The target is a TfoX/Sxy family protein from Gammaproteobacteria; its sequence, possibly a single domain, is: MKLRDMKGLGPKTEQQLMAIGIQSPEDLKRIGAVPVFLQLQRTRGTAVSLNFLYALVGAIENKSWQEIAKTEKSRLIQELEGYKEFANHNQDGDSHFTW
The binder is an antibody Fv, heavy chain prefixed H: and light chain L:, each numbered sequentially; the starting template is: VH: QVQLVQSGAEVKKPGASVKVSCKASGYDFTSRSITWVRQAPGQGLEWMGWITSEYDFTNYAQRLQGRVTMTTDTSTSTAYMELRSLRSDDTAVYYCARKRFYFGGRFTVGLDPWGQGTLVTVSS VL: DIQMTQSPSSLSASVGDRVTITCRASQSSKYGLNWYQQKPGKAPKLLISATSILQSGVPSRFSGSGSGTDFTLTISSLQPDDFATYYCQQSDDITWTFGQGTKLEIK

Predicted starting complex, target first:
Amino acid sequence: MKLRDMKGLGPKTEQQLMAIGIQSPEDLKRIGAVPVFLQLQRTRGTAVSLNFLYALVGAIENKSWQEIAKTEKSRLIQELEGYKEFANHNQDGDSHFTW
Amino acid sequence: QVQLVQSGAEVKKPGASVKVSCKASGYDFTSRSITWVRQAPGQGLEWMGWITSEYDFTNYAQRLQGRVTMTTDTSTSTAYMELRSLRSDDTAVYYCARKRFYFGGRFTVGLDPWGQGTLVTVSS
Amino acid sequence: DIQMTQSPSSLSASVGDRVTITCRASQSSKYGLNWYQQKPGKAPKLLISATSILQSGVPSRFSGSGSGTDFTLTISSLQPDDFATYYCQQSDDITWTFGQGTKLEIK
Repeated sequence: MKLRDMKGLGPKTEQQLMAIGIQSPEDLKRIGAVPVFLQLQRTRGTAVSLNFLYALVGAIENKSWQEIAKTEKSRLIQELEGYKEFANHNQDGDSHFTW
Repeated sequence: QVQLVQSGAEVKKPGASVKVSCKASGYDFTSRSITWVRQAPGQGLEWMGWITSEYDFTNYAQRLQGRVTMTTDTSTSTAYMELRSLRSDDTAVYYCARKRFYFGGRFTVGLDPWGQGTLVTVSS
Repeated sequence: DIQMTQSPSSLSASVGDRVTITCRASQSSKYGLNWYQQKPGKAPKLLISATSILQSGVPSRFSGSGSGTDFTLTISSLQPDDFATYYCQQSDDITWTFGQGTKLEIK
């Protein structure tokens, strides 16, 4: 099974994920949607919308991004806040996640 | 040092609105949410909701939905809580607080620091 | 919402006593509980996060324990500075609730 075959993902999203080192559905599930989303934001240099985060979560949970946005938005925003705080407390000079 | 400094006490009549400010210093205001909690005289703590500026997102307690608006001004590092259609049972000390995360295995969330509190008195 | 029931609602104790305050959640706690101390006219102060993690500057006589639905705050040898009201708090992803509080008074 390829990343593009996951619910709500396609060839373009697969290419973006592979560019940051996410090679398989197993990699995405192991690392988690929020750290992967934050790495995409950091490396792309452009705004990556919350809809993309919802799509990553939906791919992992086999749900539409619209369902994720409706039911999980508050939790995901709090997770984003926590991961950013964790990254800021990493004083070794690395400002992004490594796999 | 992280500090949250709130606006002064207010006296309001029923039906009016109040807007309490909370000025943050000592950290990156845009990266963290501000949580609002109130305490009626002699009573316990009641969570009201939280706001983050980064995602333009609010999460309100259900019983306050429709009467509360939380906003931020990132240029002044200030959060605001407005409560409309005031009633006498809205008389309370209103606190702002910042979330604090613990990173052992999963994120745990508490509130630290707190603002000094703002007394809002609603009386006829 | 998860309801938090603290016990007792008030407690009289002497300096040097061992004090235990309990908090029961209506559902099993996934993230553990936080404990706060509040003195009259002051904002609450976070003492313990994640059930048992002492916050910086909090004296070692404070400890927390528990799992599932039952949690405790213990003060091993009560000091004059410890007379206050104590609150437990659960923090899931969506809504937060506090216990009703336990007022600890000097005997």
The structures here are computed and so are the effects on binding, which are plausible but remain predictions, not measurements.

The first trial combines H:K99Y + H:F103R, both in CDR-H3. H:K99 hydrogen-bonds to target Q78 and forms a salt bridge with target E81, while H:F103 packs against target F86. Taken together, the two mutations may well make the binder bind the target far less tightly than the template, which is retained. Neither new side chain can be placed reliably, so the contacts explain little; one plausible factor is a charged arginine replacing an aromatic ring beside F86.

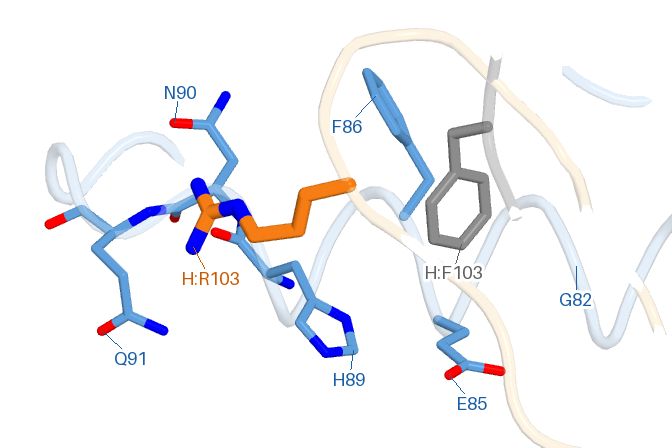
H:F103R laid onto the earlier design's pose, near target E85, F86 and Q91, with the old side chain gray, the new one orange and target residues blue. Here and below, any dashes link polar atoms that lie close in one sampled model; some don't hold up in repeat predictions, and the text doesn't count them.

The next trial, H:K99H + H:F101Y, again alters CDR-H3. H:K99 has the contacts just described; H:F101 lies against target Q78, E81, G82 and E85. If both mutations were made, binding to the target would probably be improved, and the pair enters the template. H:H99 only grazes Q78, giving up the salt bridge. H:Y101 keeps its packing except at E85 and adds a hydrogen bond to E81, perhaps because its hydroxyl suits an acidic partner. H:T52 also gains a hydrogen bond to E81, and L:Y31 one to target R75.

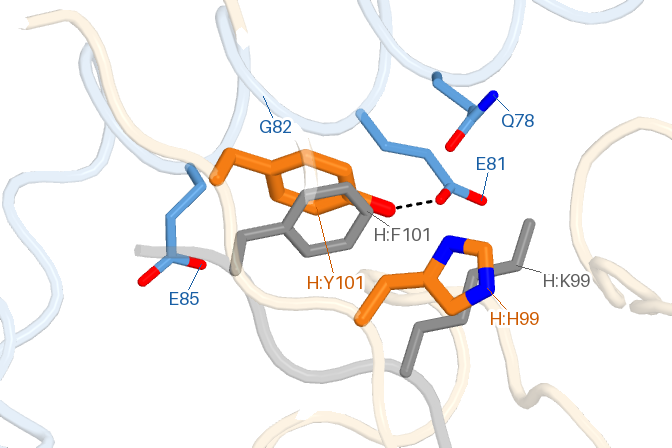
H:F101Y and H:K99H beside target Q78, E81, G82 and E85.

The following trial is H:R100A + H:F107W in CDR-H3. H:R100 has no steady target contact; H:F107 covers target Q78, E79 and G82. With this pair, the binder is expected to bind about as tightly as before, and the template stays. H:W107 reaches target E79, G82, Y83 and F86, but H:F103 loses its packing against Y83 and F86. The larger ring may simply take over that surface.

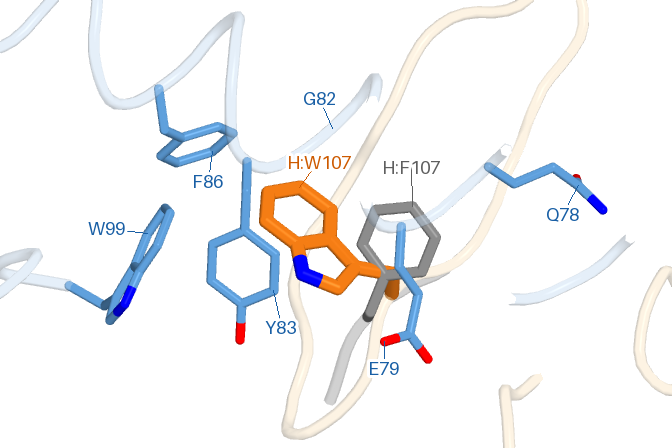
H:F107W near target Q78, E79, G82, Y83 and F86.

Next come H:F57G + H:N59H in CDR-H2. H:F57 packs against target K73, S74 and I77, and H:N59 hydrogen-bonds to S74. Taken together, these mutations may well leave the binder holding the target far less tightly than the template, which is kept. H:G57 makes no steady contact and H:H59 merely brushes S74. Glycine has no side chain with which to cover this patch, a likely part of the loss.

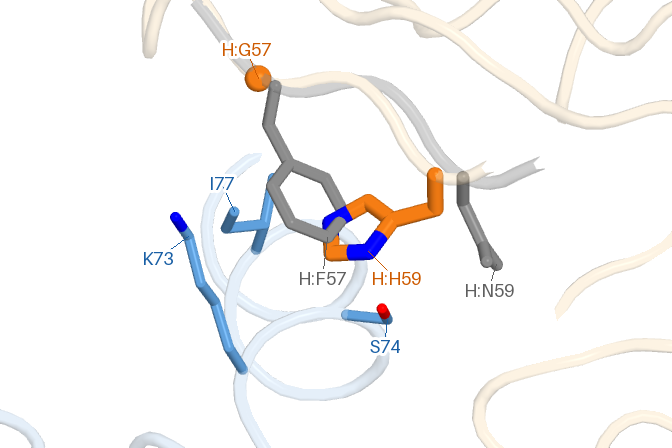
H:F57G and H:N59H beside target K73, S74 and I77.

H:T52R + H:F107Y follows, in CDR-H2 and CDR-H3. H:T52 hydrogen-bonds to target E81, and H:F107 packs against target Q78, E79 and G82. If both were made, binding would probably be severely compromised; the template does not change. Neither replacement has a dependable position in the model. Arginine's charge should suit E81, so its much greater bulk is the likelier difficulty, though the tyrosine cannot be excluded.

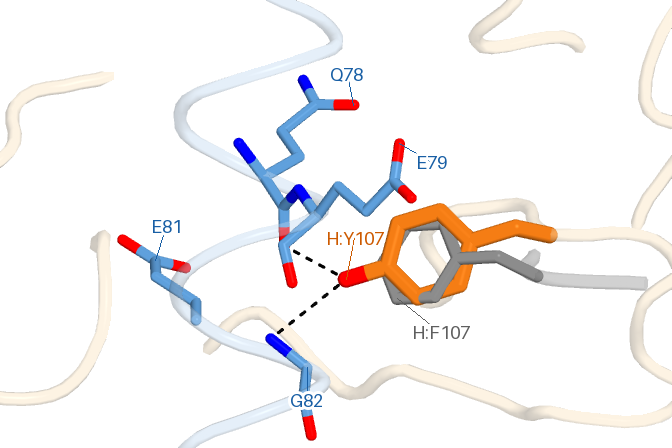
H:F107Y near target Q78, E79, E81 and G82.

The next trial trims two side chains, with H:E54D in CDR-H2 and H:V109A in CDR-H3. H:E54 forms a salt bridge with target K84, and H:V109 packs against target Q78. With both mutations, the binder is expected to bind much less tightly, so the template stands. The modelled interface is not reliable enough to show why. Alanine offers less nonpolar surface than valine, a possible contributor, but the two changes are not separated.

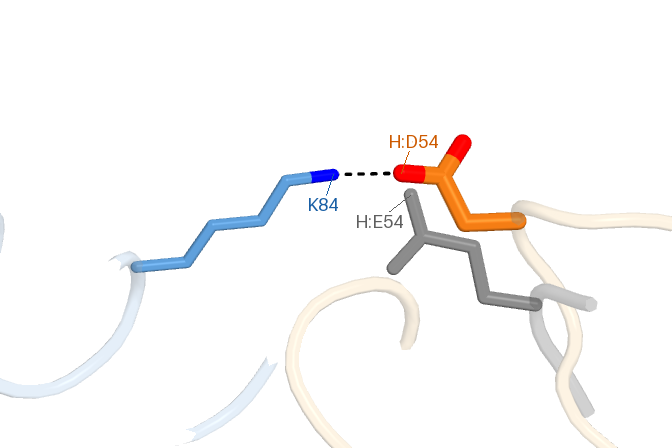
H:E54D beside target K84.

H:Y55K + H:V109N is tried next. In CDR-H2, H:Y55 packs against target L50, I77 and L80 and hydrogen-bonds to K84; in CDR-H3, H:V109 rests on target Q78. Taken together, the mutations may well weaken binding greatly relative to the template, which is retained. No trustworthy placement emerges for either residue. Lysine lacks the aromatic ring and would bring positive charge towards K84, which probably suits this site poorly.

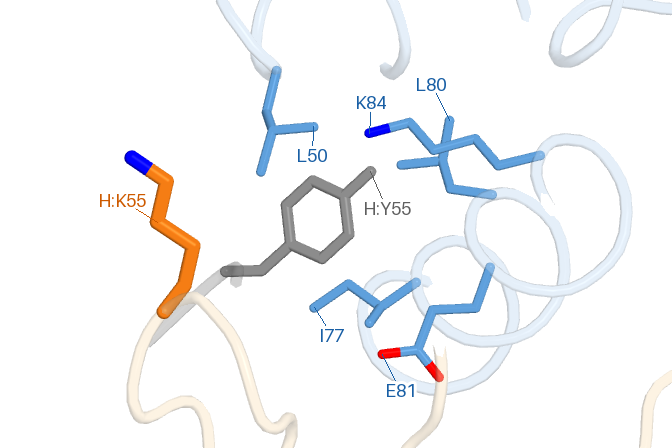
H:Y55K laid onto the earlier design's pose, near target L50, I77, L80, E81 and K84.

The next trial makes H:H99R + H:F107L in CDR-H3. H:H99 just grazes target Q78; H:F107 packs against target Q78, E79 and G82. If both were made, binding would probably be compromised, and the template is unchanged. H:R99 gains a hydrogen bond to Q78 and H:R100 a salt bridge with target E85, but H:L107 touches only E79. H:S33 loses its backbone hydrogen bond to target E81, and H:E54 now sits near E81, where the like charges may be costly.

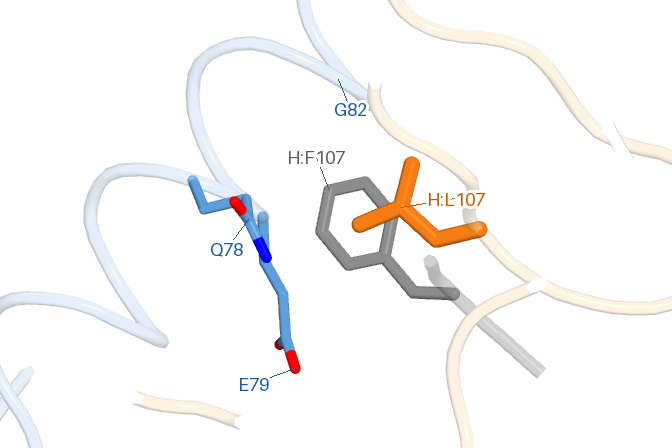
H:F107L near target Q78, E79 and G82.

Attention moves to the light chain with L:S29I in CDR-L1 and L:I94T in CDR-L3. L:S29 has no steady target contact, and L:I94 only skims target S74. With these mutations, the binder is expected to bind more tightly, and both join the template. L:T94 hydrogen-bonds to S74, a sensible match of two polar side chains, whereas L:I29 still touches nothing steadily. H:R100 also gains a side-chain hydrogen bond to the backbone of target D94, though H:N59 loses its bond to S74.

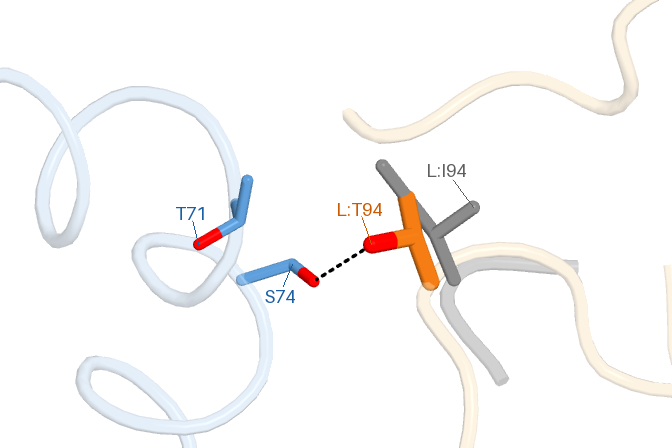
L:I94T beside target T71 and S74.

H:F57H + H:F107L + L:D92Y comes next. H:F57 packs against target K73, S74 and I77, H:F107 against target Q78 and E79, and L:D92, in CDR-L3, has no steady contact. Taken together, the three may well bind the target about as tightly as the template, which stays in place. H:H57 still covers K73 and I77 and hydrogen-bonds to S74; H:L107 keeps its contacts, and L:Y92 makes none. The new polar contact may offset losses elsewhere, including the L:Y31 hydrogen bond to target R75.

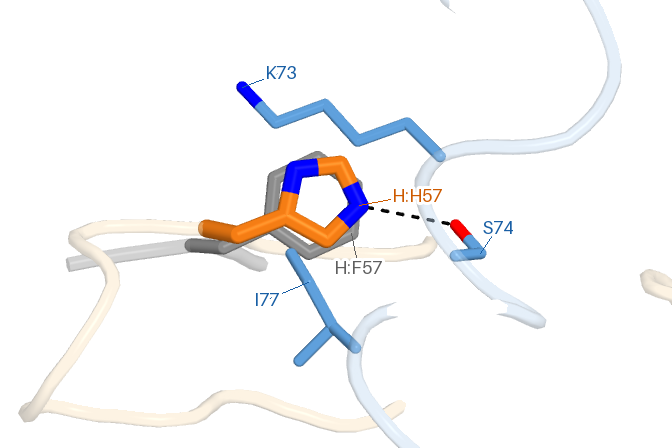
H:F57H beside target K73, S74 and I77.

Three CDR-H3 mutations follow: H:Y101E + H:G104V + H:V109I. H:Y101 packs against target Q78, E81 and G82, hydrogen-bonds to E81, and makes backbone hydrogen bonds to target S95 and H96. H:G104 pairs through its backbone with that of target T98, and H:V109 rests on Q78. If all three were made, binding would probably be severely compromised; the template remains. The new residues cannot be placed with confidence, but a glutamate facing E81 would put like charges together, a plausible part of the problem.

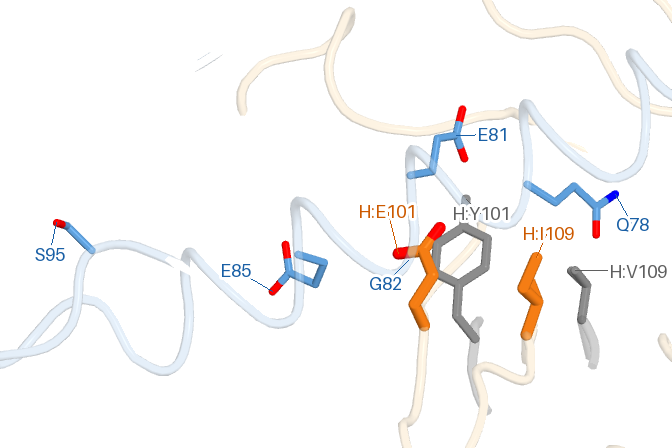
H:Y101E and H:V109I near target Q78, E81, G82, E85 and S95.

H:T52S + H:F57H + H:F107L is the next combination. H:T52 packs against target I77 and hydrogen-bonds to E81; H:F57 and H:F107 have the contacts given in the previous trials. With these mutations, the binder is expected to bind more tightly, and all three enter the template. H:S52 keeps the bond to E81, H:H57 adds one to target S74, and H:L107 rests on E79. H:F103 regains target F86, while H:R32 and H:R98 lose salt bridges with D94. Serine's retained hydroxyl may help, but no single mutation is isolated.

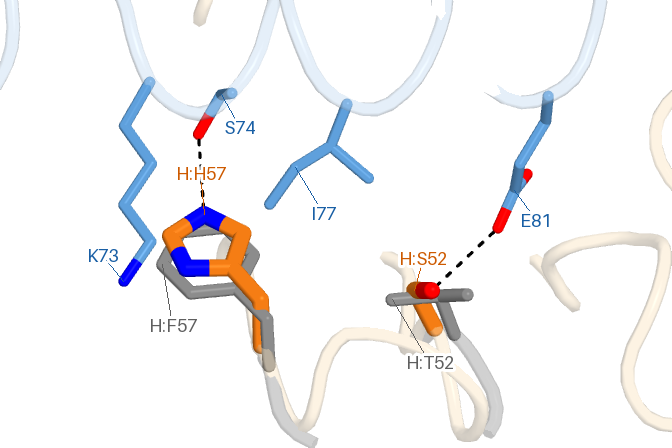
H:F57H and H:T52S near target K73, S74, I77 and E81.

The next trial pairs H:S31R in CDR-H1 with H:E54N in CDR-H2. H:S31 lightly brushes target E81, and H:E54 forms a salt bridge with target K84. Taken together, these mutations may well bind the target about as tightly as the template, which is kept. H:R31 forms a salt bridge with target E85 and hydrogen-bonds to Q91, while H:N54 hardly meets K84. One charge pair probably compensates for the other.

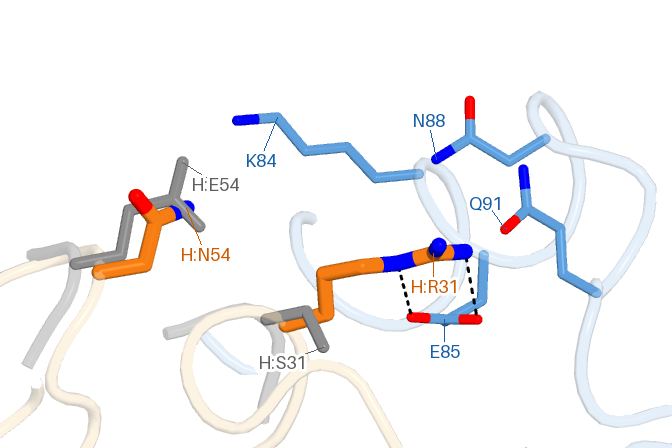
H:S31R and H:E54N near target K84, E85, N88 and Q91.

H:S33N + H:H57R + L:S56V follows. H:S33, in CDR-H1, hydrogen-bonds to target Q78 and E81, the latter also through its backbone. H:H57 packs against target K73 and I77 and hydrogen-bonds to S74; L:S56, in CDR-L2, has no steady contact. If all were made, binding would probably be severely compromised, and the template stands. The model gives no dependable interface, though arginine at 57 would add positive charge near K73, a possible source of repulsion.

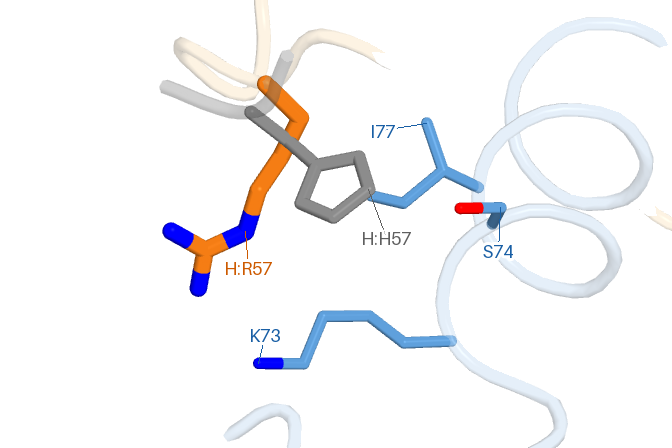
H:H57R beside target K73, S74 and I77.

The next trial is H:R32Y in CDR-H1 with H:F103D in CDR-H3. H:R32 packs against target E85 and forms a salt bridge with it; H:F103 covers target G82, Y83 and F86. With both, the binder is expected to bind less tightly, so the template is unchanged. The pose shifts: H:Y32 still lies against E85 without the salt bridge, H:D103 has no steady contact, and H:S52 loses its bond to E81. A small, charged aspartate is probably a poor substitute for phenylalanine's aromatic packing.

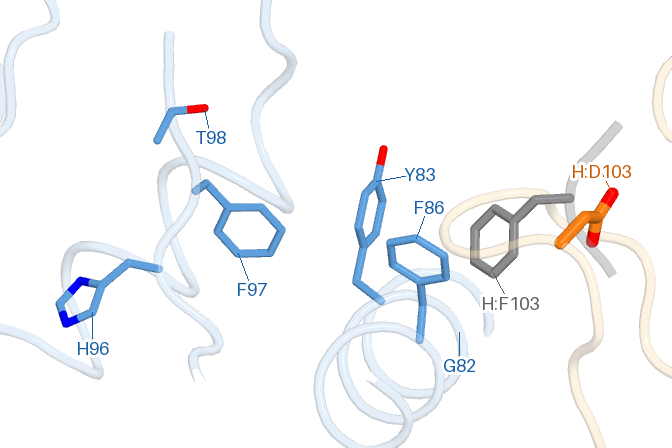
H:F103D near target G82, Y83, F86 and F97.

H:H99S + H:F103H returns to CDR-H3. H:H99 hydrogen-bonds to target Q78, and H:F103 covers target G82, Y83 and F86. Taken together, the mutations may well bind the target less tightly than the template, which is retained. The pose shifts again: H:S99 only skims E81, H:H103 keeps just F86, and H:V109 loses its packing against Q78. Histidine's smaller, more polar ring probably covers this surface less well.

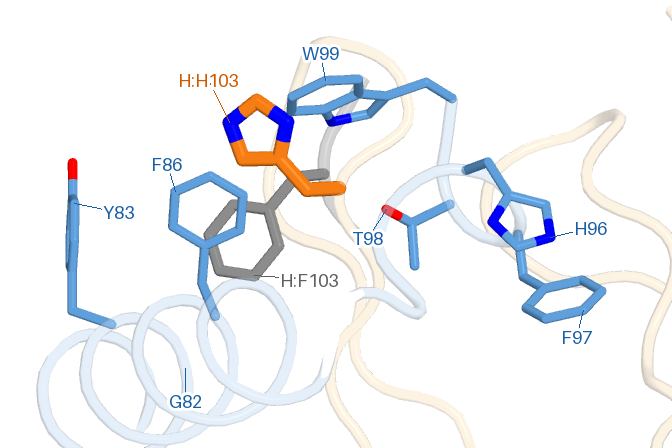
H:F103H near target G82, Y83, F86 and F97.

H:S33D + H:H57F + L:I53F spans both chains. H:S33 hydrogen-bonds to target Q78 and E81, H:H57 contacts K73, S74 and I77, and L:I53, in CDR-L2, packs against target F97. If all three were made, binding would probably be severely compromised, leaving the template as it was. None of the new residues is placed reliably. Aspartate at 33 would set a negative charge against E81, which may contribute.

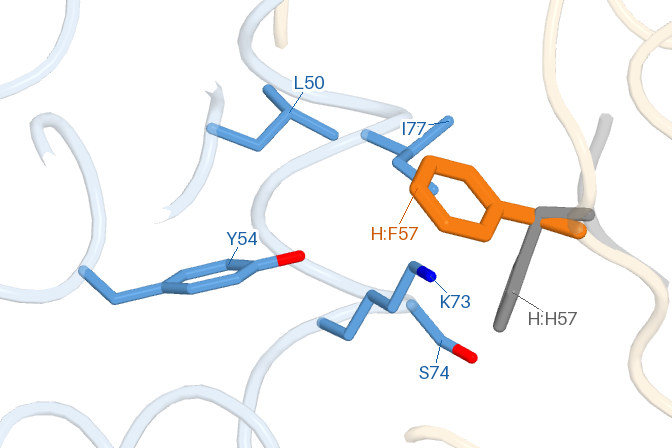
H:H57F laid onto the earlier design's pose, near target L50, K73, S74 and I77.

The best design overall is therefore the template carrying H:T52S, H:F57H, H:K99H, H:F101Y, H:F107L, L:S29I and L:I94T, predicted to bind far more tightly than the start: VH: QVQLVQSGAEVKKPGASVKVSCKASGYDFTSRSITWVRQAPGQGLEWMGWISSEYDHTNYAQRLQGRVTMTTDTSTSTAYMELRSLRSDDTAVYYCARHRYYFGGRLTVGLDPWGQGTLVTVSS VL: DIQMTQSPSSLSASVGDRVTITCRASQSIKYGLNWYQQKPGKAPKLLISATSILQSGVPSRFSGSGSGTDFTLTISSLQPDDFATYYCQQSDDTTWTFGQGTKLEIK

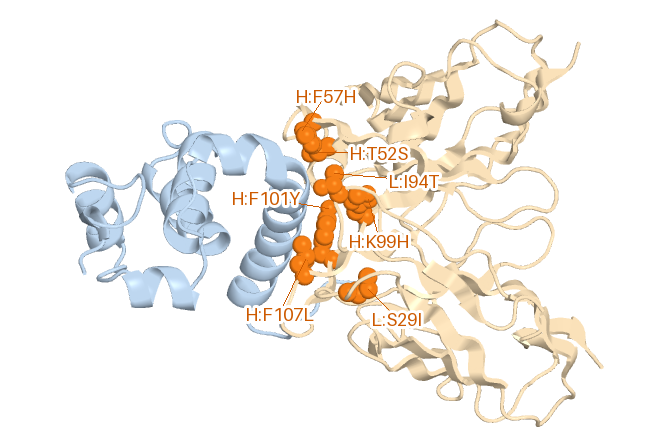
The whole final complex, with the target pale blue, the binder pale orange and the side chains that differ from the start shown as orange spheres.

The predictions favor a binder that matches a helical surface of mixed character. Around target E81, they favor small hydroxyl side chains at H:33 and H:52 and tyrosine at H:101; acidic residues at 33 and 101, and bulky arginine at 52, appear only in combinations predicted to be much weaker. H:R32 suits target E85 through its charge. H:Y55 combines an aromatic face for L50, I77 and L80 with a hydrogen bond to K84, and lysine looks unsuitable there.

At H:57, the side chain should cover K73 and I77; histidine also reaches S74, whereas glycine and arginine occur in much weaker combinations. H:F103 should stay aromatic and nonpolar against G82, Y83 and F86, since arginine, aspartate and histidine all accompany losses. H:V109 is best left alone, as every combination changing it is predicted to be much weaker. H:H99 is favored over the alternatives tried, but always alongside other changes. H:107 is more forgiving: leucine and tryptophan both appear without loss, although tyrosine does not. H:E54 can pair with K84, yet asparagine is tolerated when H:R31 supplies a new salt bridge. In the light chain, L:I53 covers F97, while the benefit of L:T94 remains tied to L:I29. Most of these mutations were tested together, so each preference is a lead to test singly, not a settled rule.